A three-helix minibinder on the loop face of a Planktothrix pentapeptide repeat protein

A phenylalanine in a loop is the landmark of this site: a broad aromatic side chain in a neighborhood made mostly of small polar residues, with a few aliphatic ones close by. The target is a pentapeptide repeat-containing protein from Planktothrix sp., and the binder is an 82-residue minibinder. Proteins of this family typically coil into a regular, four-sided helix of stacked strands and turns. The structures described here are modelled, and every verdict on binding is likewise computed from a predicted interface; nothing is measured.

Target sequence: MDAQELLERYAKGERDFEGVELCGVDLQNADLTGINLQEADLTKANLKRVKLISANLSNACLDSANLTETNFSQATLTQADLQNSSLIGTNFEEADLTGADLSNVTYSNVKSTGANFSEANLSALNLGGQKFFDVNFQGTNFVNTNLQEADLSHLDLTGADFTFANLEFANLSYACLKNANLKLTNLKKAN
Starting binder sequence: DFEVTEKNVDQIIALLLIAAQKANPDFDPEEILEYIEKNVDKVIEKYAKKYGASEEDAEELKERAMEKLYEGIAEYEAALNQ

Predicted structure:
Amino acid sequence: MDAQELLERYAKGERDFEGVELCGVDLQNADLTGINLQEADLTKANLKRVKLISANLSNACLDSANLTETNFSQATLTQADLQNSSLIGTNFEEADLTGADLSNVTYSNVKSTGANFSEANLSALNLGGQKFFDVNFQGTNFVNTNLQEADLSHLDLTGADFTFANLEFANLSYACLKNANLKLTNLKKAN
Amino acid sequence: DFEVTEKNVDQIIALLLIAAQKANPDFDPEEILEYIEKNVDKVIEKYAKKYGASEEDAEELKERAMEKLYEGIAEYEAALNQ
């Protein structure tokens, strides 16, 4: 399916595009609010400034996609593959990213308030100075992740894996670290 | 074209640490390093096949990843003795 067909069917009120093949499509600036793209193949898609508010992208493949300024607020991205994608100005507010793979992403100026990253893969990323508010990080993989000066205060970090992570100067005040893995973690001057 | 970058070096480090934890979550830092030294070639080979890295790039990945691991473990142990 190409972008024109998708947009025409969406404009006619169609919302169910489960499992659709959209590899490499250019959908930039489209409004796909509430679309069902569960299990869709969006590998290498250009989704720059696309609205996917409240969309269902469970188990979708977004590997190497351009997600610059993409609006996923309130979207479901459970078990989605976001590997190698660009997350620049991307909005995940209140999104469900449970078990999603965000390895090797470019992560810059991302909005994540109220997002659920439980069991997501955020390993080997640079999240230095990031401020997280009302985010669920239960069981999240932060192995070898830079979280220097990050604000993780008041968060549920139960079972999170911080092995070899850099938390120097991080704010962990009032966070729950029950069963968290802190092996080889740099906690110098963390709160 | 594959190119060795800080990102894929850091990915290798994460993969090695995850493998050590799967082998034994109770390993101390010395046991983690010992496990990694015995298994790094397997991890590098799998990664190189997946991303099309040359034999030379695979060796550079290994060298840079192990150097960074040794430095990080040494810094961690030095901090514990302060």

The landmark is target Phe164. In the starting model, binder residues Ile13 and Leu17 on helix 1 and Leu69 on helix 3 rest against it. Further along helix 1, Ile18 meets target Val143, Gln21 hydrogen-bonds to Thr163, and Lys7 and Gln11 lie against Asn104, with Lys7 also bonding to that residue's backbone. The backbones of Pro25 and Phe27, in the loop after helix 1, hydrogen-bond to target Lys183. Pro29, Ile73 and Tyr76 cover target Leu184. This starting design is the first reference, and each trial is judged against the reference of its moment.

Trial 1 makes the swap p.Ile18Tyr on helix 1. The variant is less likely to bind, by the model, so the reference stands. Ile18 sits against target Val143, while Tyr18 sits against Asn141 instead. Lys7 gains a hydrogen bond to Thr106, which does not rescue the result. A likely reason is that a greasy contact gives way to one with a polar neighbor.

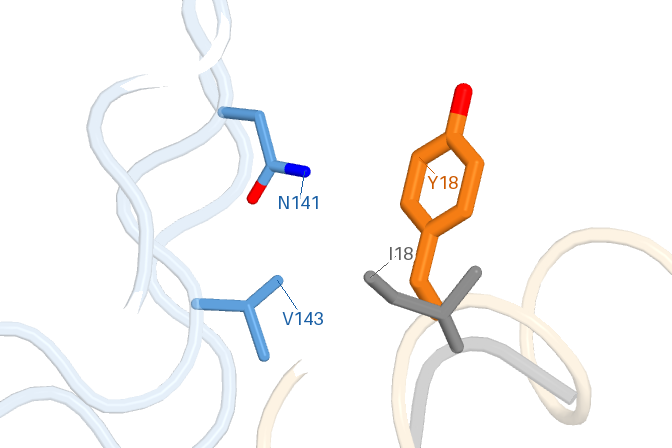
Close-up of p.Ile18Tyr, with the old side chain gray, the new one orange, and target residues Asn141 and Val143 blue. Throughout, dashed lines are the polar contacts of just the one model drawn; the text counts only contacts that most of the models share.

Trial 2 pairs two helix 1 swaps, p.Ala14Gly/p.Leu17Ile. The pair is strongly disfavored by the calculation and is not kept. In the reference, Ala14 lightly meets target Ser123, Ala124, Val143 and Asn144, and Leu17 lies on Val143, Thr163 and Phe164. The variant's placement is too uncertain to read new contacts. Glycine may loosen the helix, but the trial does not separate the two swaps.

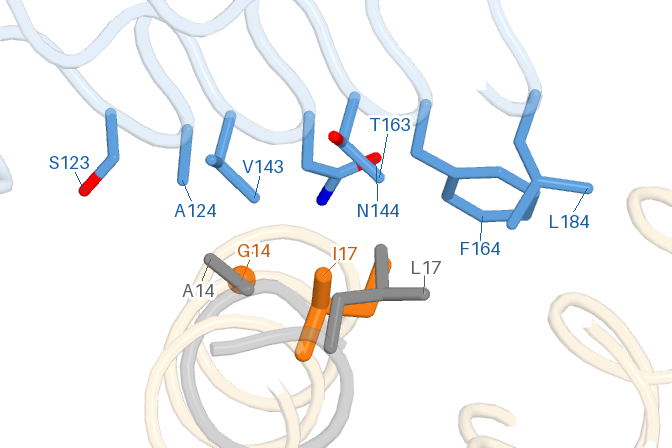
Close-up of p.Ala14Gly/p.Leu17Ile near target residues Ser123, Ala124, Val143, Asn144, Thr163, Phe164 and Leu184.

Trial 3 tests p.Ile32Glu on helix 2. By the model, this version is less likely to bind, and the reference is unchanged. Ile32 has only slight contact with target Lys183 and Leu184. Glu32 forms a salt bridge with Lys183, as opposite charges allow, but the backbone hydrogen bond from Pro25 to that same lysine disappears. The new charge pair perhaps does not repay what is lost beside it.

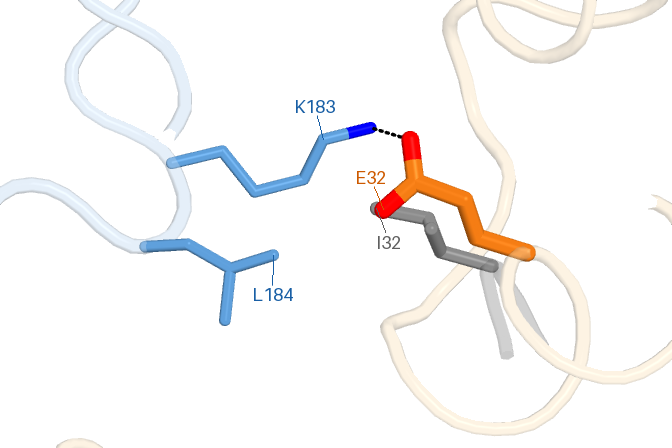
Close-up of p.Ile32Glu beside target residues Lys183 and Leu184.

Trial 4 returns to helix 1 with p.Ala14Arg. The calculation disfavors it by a wide margin, and Ala14 stays. The alanine lightly touches target Ser123, Ala124, Val143 and Asn144; where the arginine would go cannot be said with any trust. A long, charged side chain is probably too much for a place that holds a methyl group.

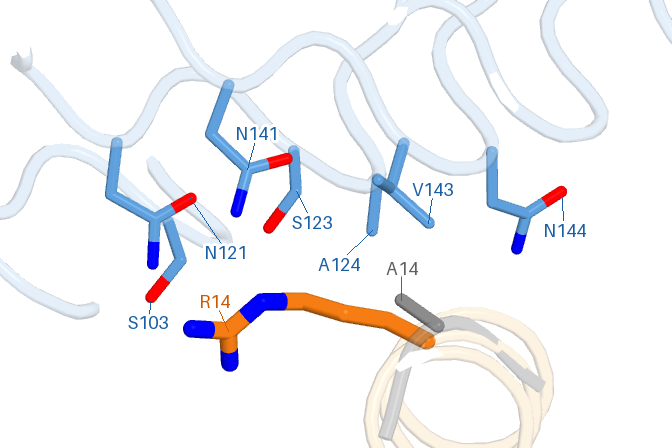
Close-up of p.Ala14Arg near target residues Ser103, Asn121, Ser123, Ala124, Asn141, Val143 and Asn144.

Trial 5 applies p.Ile13Phe, also on helix 1. The variant is far less likely to bind, by the model, and is set aside. Ile13 nestles against target Asn144 and Phe164, whereas the model offers no reliable placement for Phe13. Although one aromatic ring can suit another, the added bulk may not fit here.

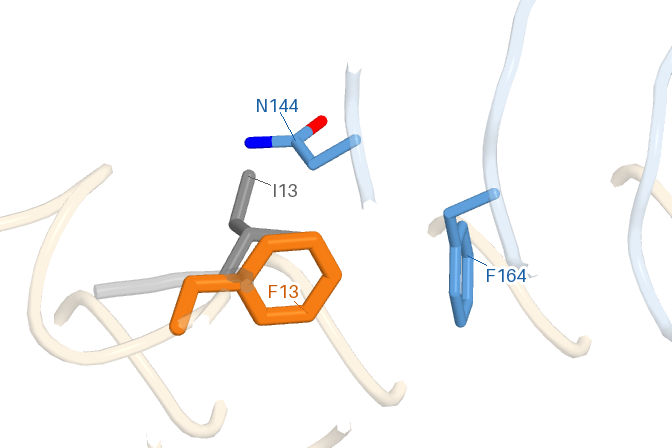
Close-up of p.Ile13Phe with target residues Asn144 and Phe164.

Trial 6 moves to helix 3 with p.Gly72Phe. It is heavily disfavored by the calculation, leaving the reference as it was. Gly72 just grazes target Phe164, and the variant's own contacts cannot be read because its position is unsettled. Glycine has no side chain, so the likely trouble is a large ring where the helix passes close to the target.

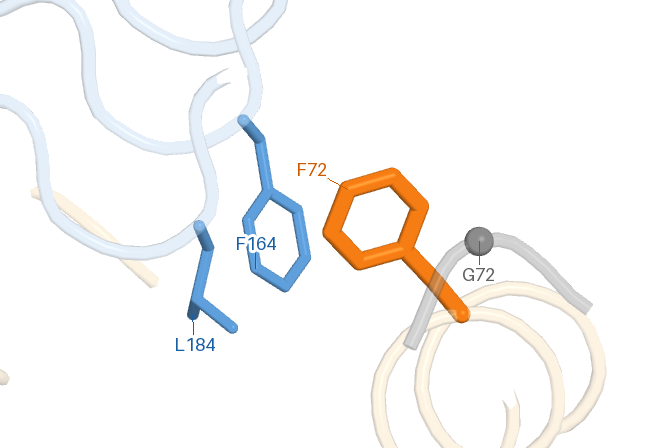
Close-up of p.Gly72Phe with target residues Phe164 and Leu184.

Trial 7 combines p.Gln11His/p.Ile12Val on helix 1 with p.Tyr76Trp on helix 3. Together they are more likely to bind, by the model, and all three swaps enter the reference. His11 keeps the contact with target Asn104 and adds a hydrogen bond to it. Residue 12 has no lasting target contact before or after, and Trp76 still covers Leu184. Lys7 gains a hydrogen bond to Thr106, while Leu17 lets go of Thr163. The added polar contact at Asn104 may help, though credit belongs to the set.

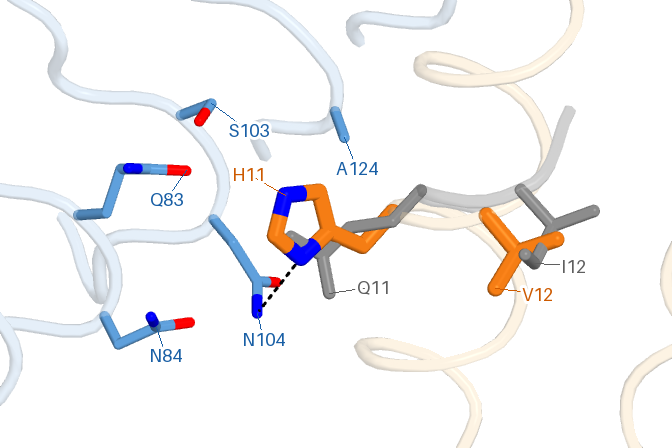
Close-up of p.Gln11His/p.Ile12Val with target residues Gln83, Asn84, Ser103, Asn104 and Ala124.

Trial 8 brings p.Pro25Gln in the loop after helix 1, p.Tyr51His on helix 2 and p.Gly72Ala on helix 3. This trio is far less likely to bind, by the model, and none of it carries over. In the reference, the Pro25 backbone bonds to target Lys183, Tyr51 hydrogen-bonds to Asn84, and Gly72 skims Phe164. The variant cannot be placed with confidence. Histidine is smaller than tyrosine and may lose its reach to Asn84, but the blame cannot be divided.

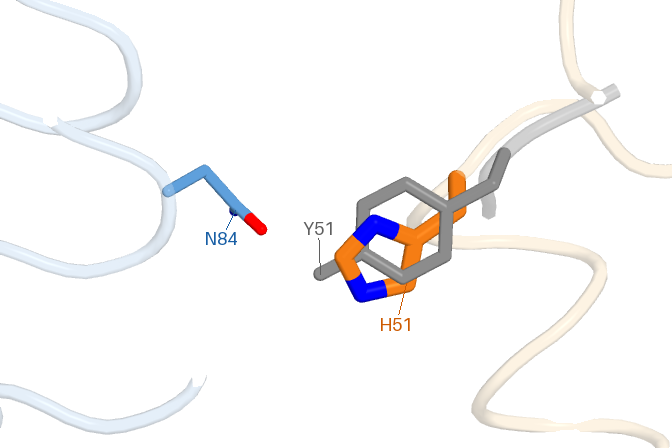
Close-up of p.Tyr51His with target residue Asn84.

Trial 9 joins p.Gln21Leu on helix 1 to p.Lys68Ile/p.Trp76His on helix 3. The combination is disfavored by the calculation, so the reference holds. Gln21 hydrogen-bonds to target Asp161 and Thr163; Leu21 only leans on Thr163. Ile68 grazes Phe164 much as Lys68 does, and His76 still meets Leu184. A leucine side chain cannot hydrogen-bond, which may account for part of the loss.

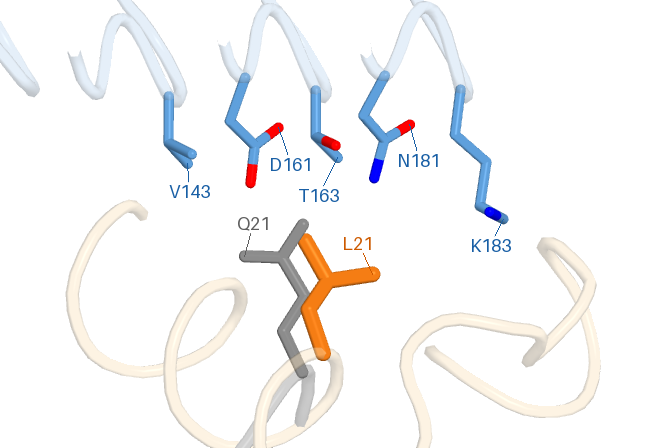
Close-up of p.Gln21Leu with target residues Val143, Asp161, Thr163, Asn181 and Lys183.

Trial 10 sets p.Ile18Pro on helix 1 beside p.Lys50Arg on helix 2. The model rates the pair far less likely to bind, and neither swap is retained. Ile18 covers target Val143 and Lys50 brushes Gln83 in the reference, but the variant yields no dependable contacts. Proline tends to break or kink a helix, which makes it the likelier culprit, though the pair is not separated here.

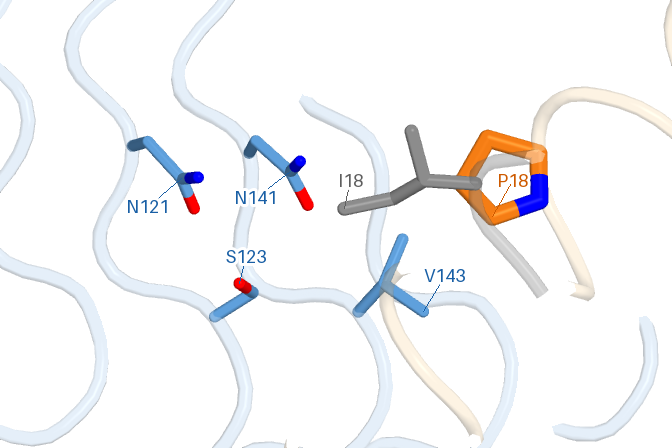
Close-up of p.Ile18Pro with target residues Asn121, Ser123, Asn141 and Val143.

Trial 11 changes p.Leu17Gln/p.Gln21Glu on helix 1 and p.Leu69Ile on helix 3. All told, the variant is strongly disfavored by the calculation, and the reference remains. Leu17 covers target Val143 and Phe164, Gln21 hydrogen-bonds to Asp161 and Thr163, and Leu69 also rests on Phe164. The new arrangement is too uncertain to interpret. Putting a polar glutamine where leucine meets greasy neighbors is one plausible cause among three swaps.

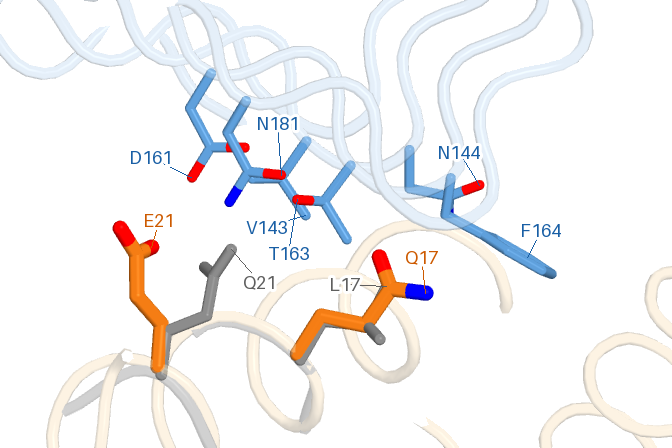
Close-up of p.Leu17Gln/p.Gln21Glu, laid onto the earlier design's pose, with target residues Val143, Asn144, Asp161, Thr163, Phe164 and Asn181.

Trial 12 takes p.Asn8His on helix 1 and p.Lys68Leu on helix 3. By the model, the double variant is less likely to bind, and the reference keeps Asn8 and Lys68. Residue 8 has a faint contact with target Asn104 before and after, and residue 68 an equally faint one with Phe164. These contacts do not explain the drop.

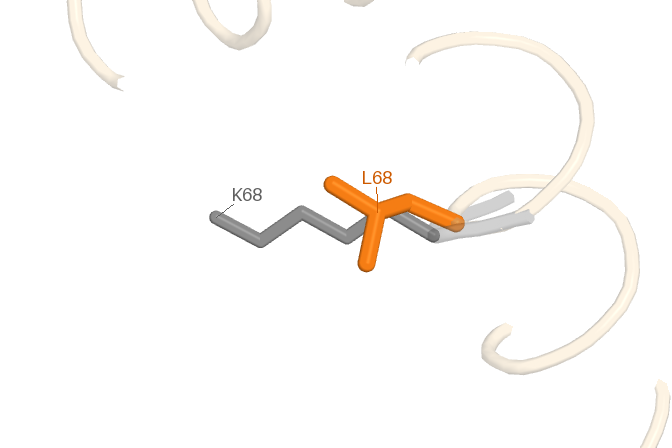
Close-up of p.Lys68Leu, with no target residue close enough to be drawn.

Trial 13 puts p.Lys7Tyr on helix 1 together with p.Ile73Trp/p.Trp76Met on helix 3. The result is far less likely to bind, by the model, and the reference is kept. Lys7 hydrogen-bonds to the backbone of target Asn104 and to Thr106, while Ile73 and Trp76 both cover Leu184. No trustworthy placement emerges for the variant. Side-chain size changes sharply at all three positions, so a poorer fit is plausible, but no single swap can be singled out.

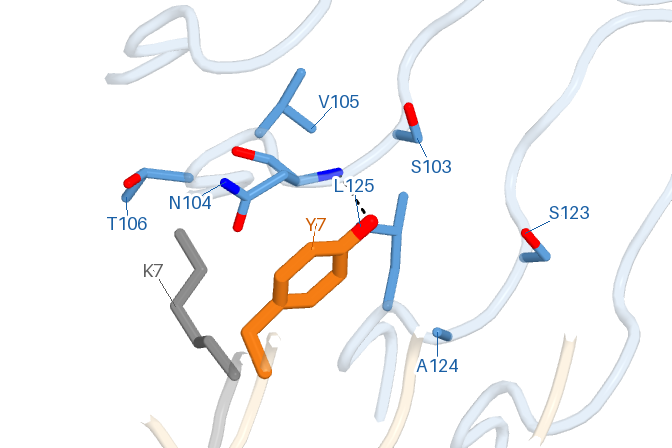
Close-up of p.Lys7Tyr with target residues Ser103, Asn104, Val105, Thr106, Ser123, Ala124 and Leu125.

Trial 14 makes p.Lys7Gln alone. It is favored by the calculation, and Gln7 joins the reference. Lys7 bonds to the backbone of target Asn104 and to Thr106. Gln7 keeps the backbone bond, gives up Thr106 and adds a hydrogen bond to Asn104 itself. Glutamine and asparagine both carry uncharged amides that pair readily, a likely reason for the gain.

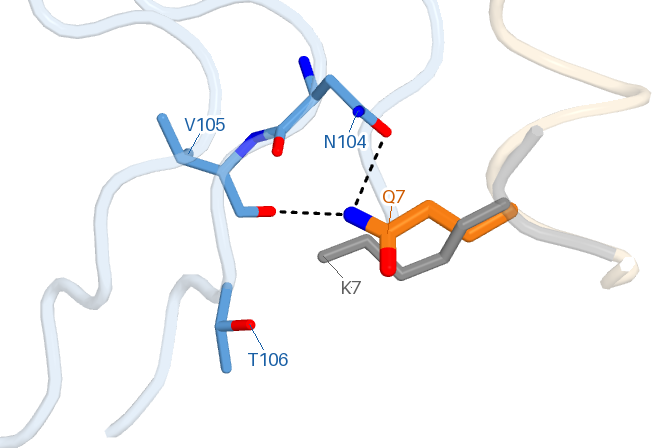
Close-up of p.Lys7Gln with target residues Asn104, Val105 and Thr106.

Trial 15 couples p.Leu17Ile on helix 1 with p.Lys50Arg on helix 2. The two are more likely to bind, by the model, and both go forward. Ile17 holds target Val143 and Phe164 and regains Thr163. Lys50 only brushes Asp63 and Gln83, whereas Arg50 forms a salt bridge with Asp63. That pairing of opposite charges may contribute, though the trial does not isolate either swap.

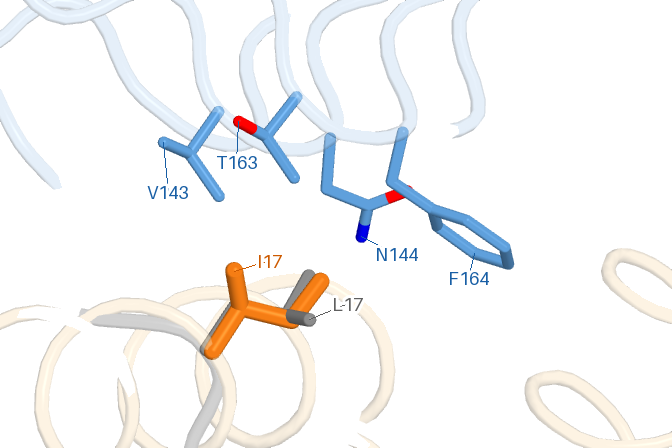
Close-up of p.Leu17Ile with target residues Val143, Asn144, Thr163 and Phe164.

Trial 16 introduces p.Gln21Glu at the end of helix 1 and p.Asp28Glu in the following loop. The calculation favors the pair, and both swaps become part of the reference. Glu21 hydrogen-bonds to target Thr163 and Asn181 but lies close to Asp161, a like charge that would normally repel. Residue 28 has no lasting target contact in either version, and Ala14 now sits more firmly on Val143. The bond to Asn181 may offset the repulsion; the contacts do not settle it.

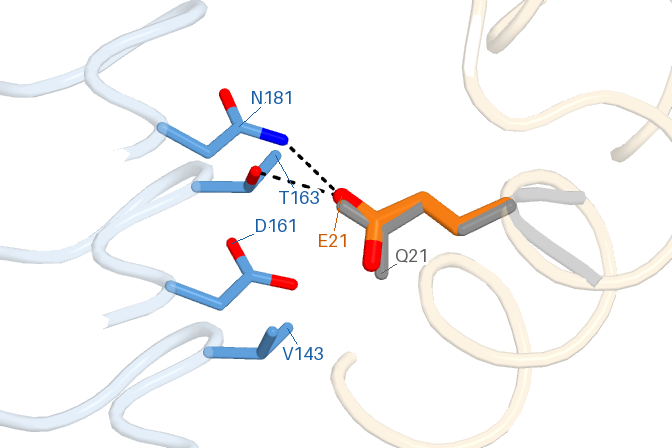
Close-up of p.Gln21Glu with target residues Val143, Asp161, Thr163 and Asn181.

Trial 17 tries p.Phe27Met in the loop after helix 1 and p.Trp76Leu on helix 3. This version is disfavored by the calculation, and the reference is not replaced. Met27 keeps the backbone hydrogen bond to target Lys183. Leu76 still meets Leu184 and also reaches Asn186. Leucine offers less surface than tryptophan, a possible reason, although the two swaps arrive together.

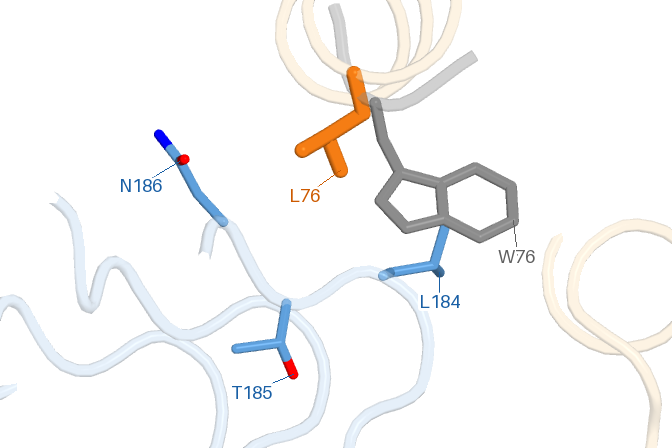
Close-up of p.Trp76Leu with target residues Leu184, Thr185 and Asn186.

The best design overall is therefore the reference set in trial 16. It carries p.Lys7Gln/p.Gln11His/p.Ile12Val/p.Leu17Ile/p.Gln21Glu/p.Asp28Glu/p.Lys50Arg/p.Tyr76Trp, and is far more likely to bind than the starting design, by the model.

Final binder sequence: DFEVTEQNVDHVIALLIIAAEKANPDFEPEEILEYIEKNVDKVIEKYAKRYGASEEDAEELKERAMEKLYEGIAEWEAALNQ

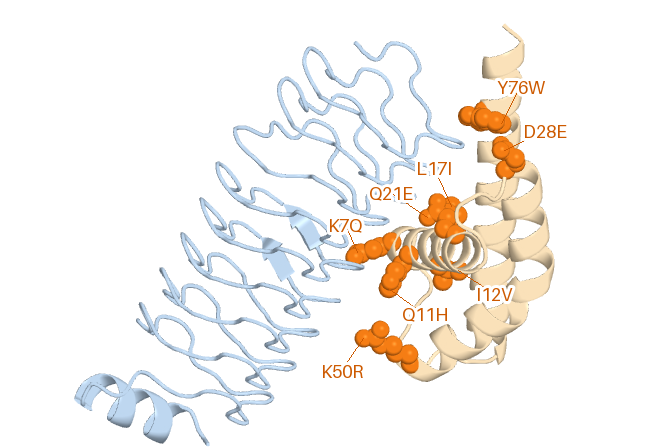
The whole final complex, with the target pale blue, the binder pale orange, and the side chains that differ from the start as orange spheres.

What this target wants, as far as the predictions go, is a first helix that is greasy in its middle and polar toward its ends. Around target Val143 and Phe164 they favor isoleucine at 13 and 18 and a small alanine at 14. Phenylalanine at 13, tyrosine at 18 and arginine at 14 each lose on their own. Position 17 accepts leucine or isoleucine; glutamine there appears only in a losing trio.

Toward Asn104, the predictions favor glutamine at 7, the clearest single gain, and histidine at 11, which is supported only as part of a set. Near Thr163, position 21 seems to want a side chain that can hydrogen-bond. Glutamate there sits in one losing and one winning combination, so its value depends on company or remains unclear.

On the other helices, arginine at 50 suits the acidic Asp63, yet it too appears on both sides of the ledger. Tryptophan at 76 is the favored cover for Leu184, with histidine, methionine and leucine all found in losing combinations. Glycine at 72 is best left alone: phenylalanine fails by itself, and alanine fails in company. Isoleucine at 32 is preferred over glutamate, despite the salt bridge glutamate gains. The backbone bonds from 25 and 27 to Lys183 look worth preserving.

The predictions advise against bulk where the first and third helices run close to the target, against proline within helix 1, and against trading an established contact for a new charge pair without checking what is lost nearby.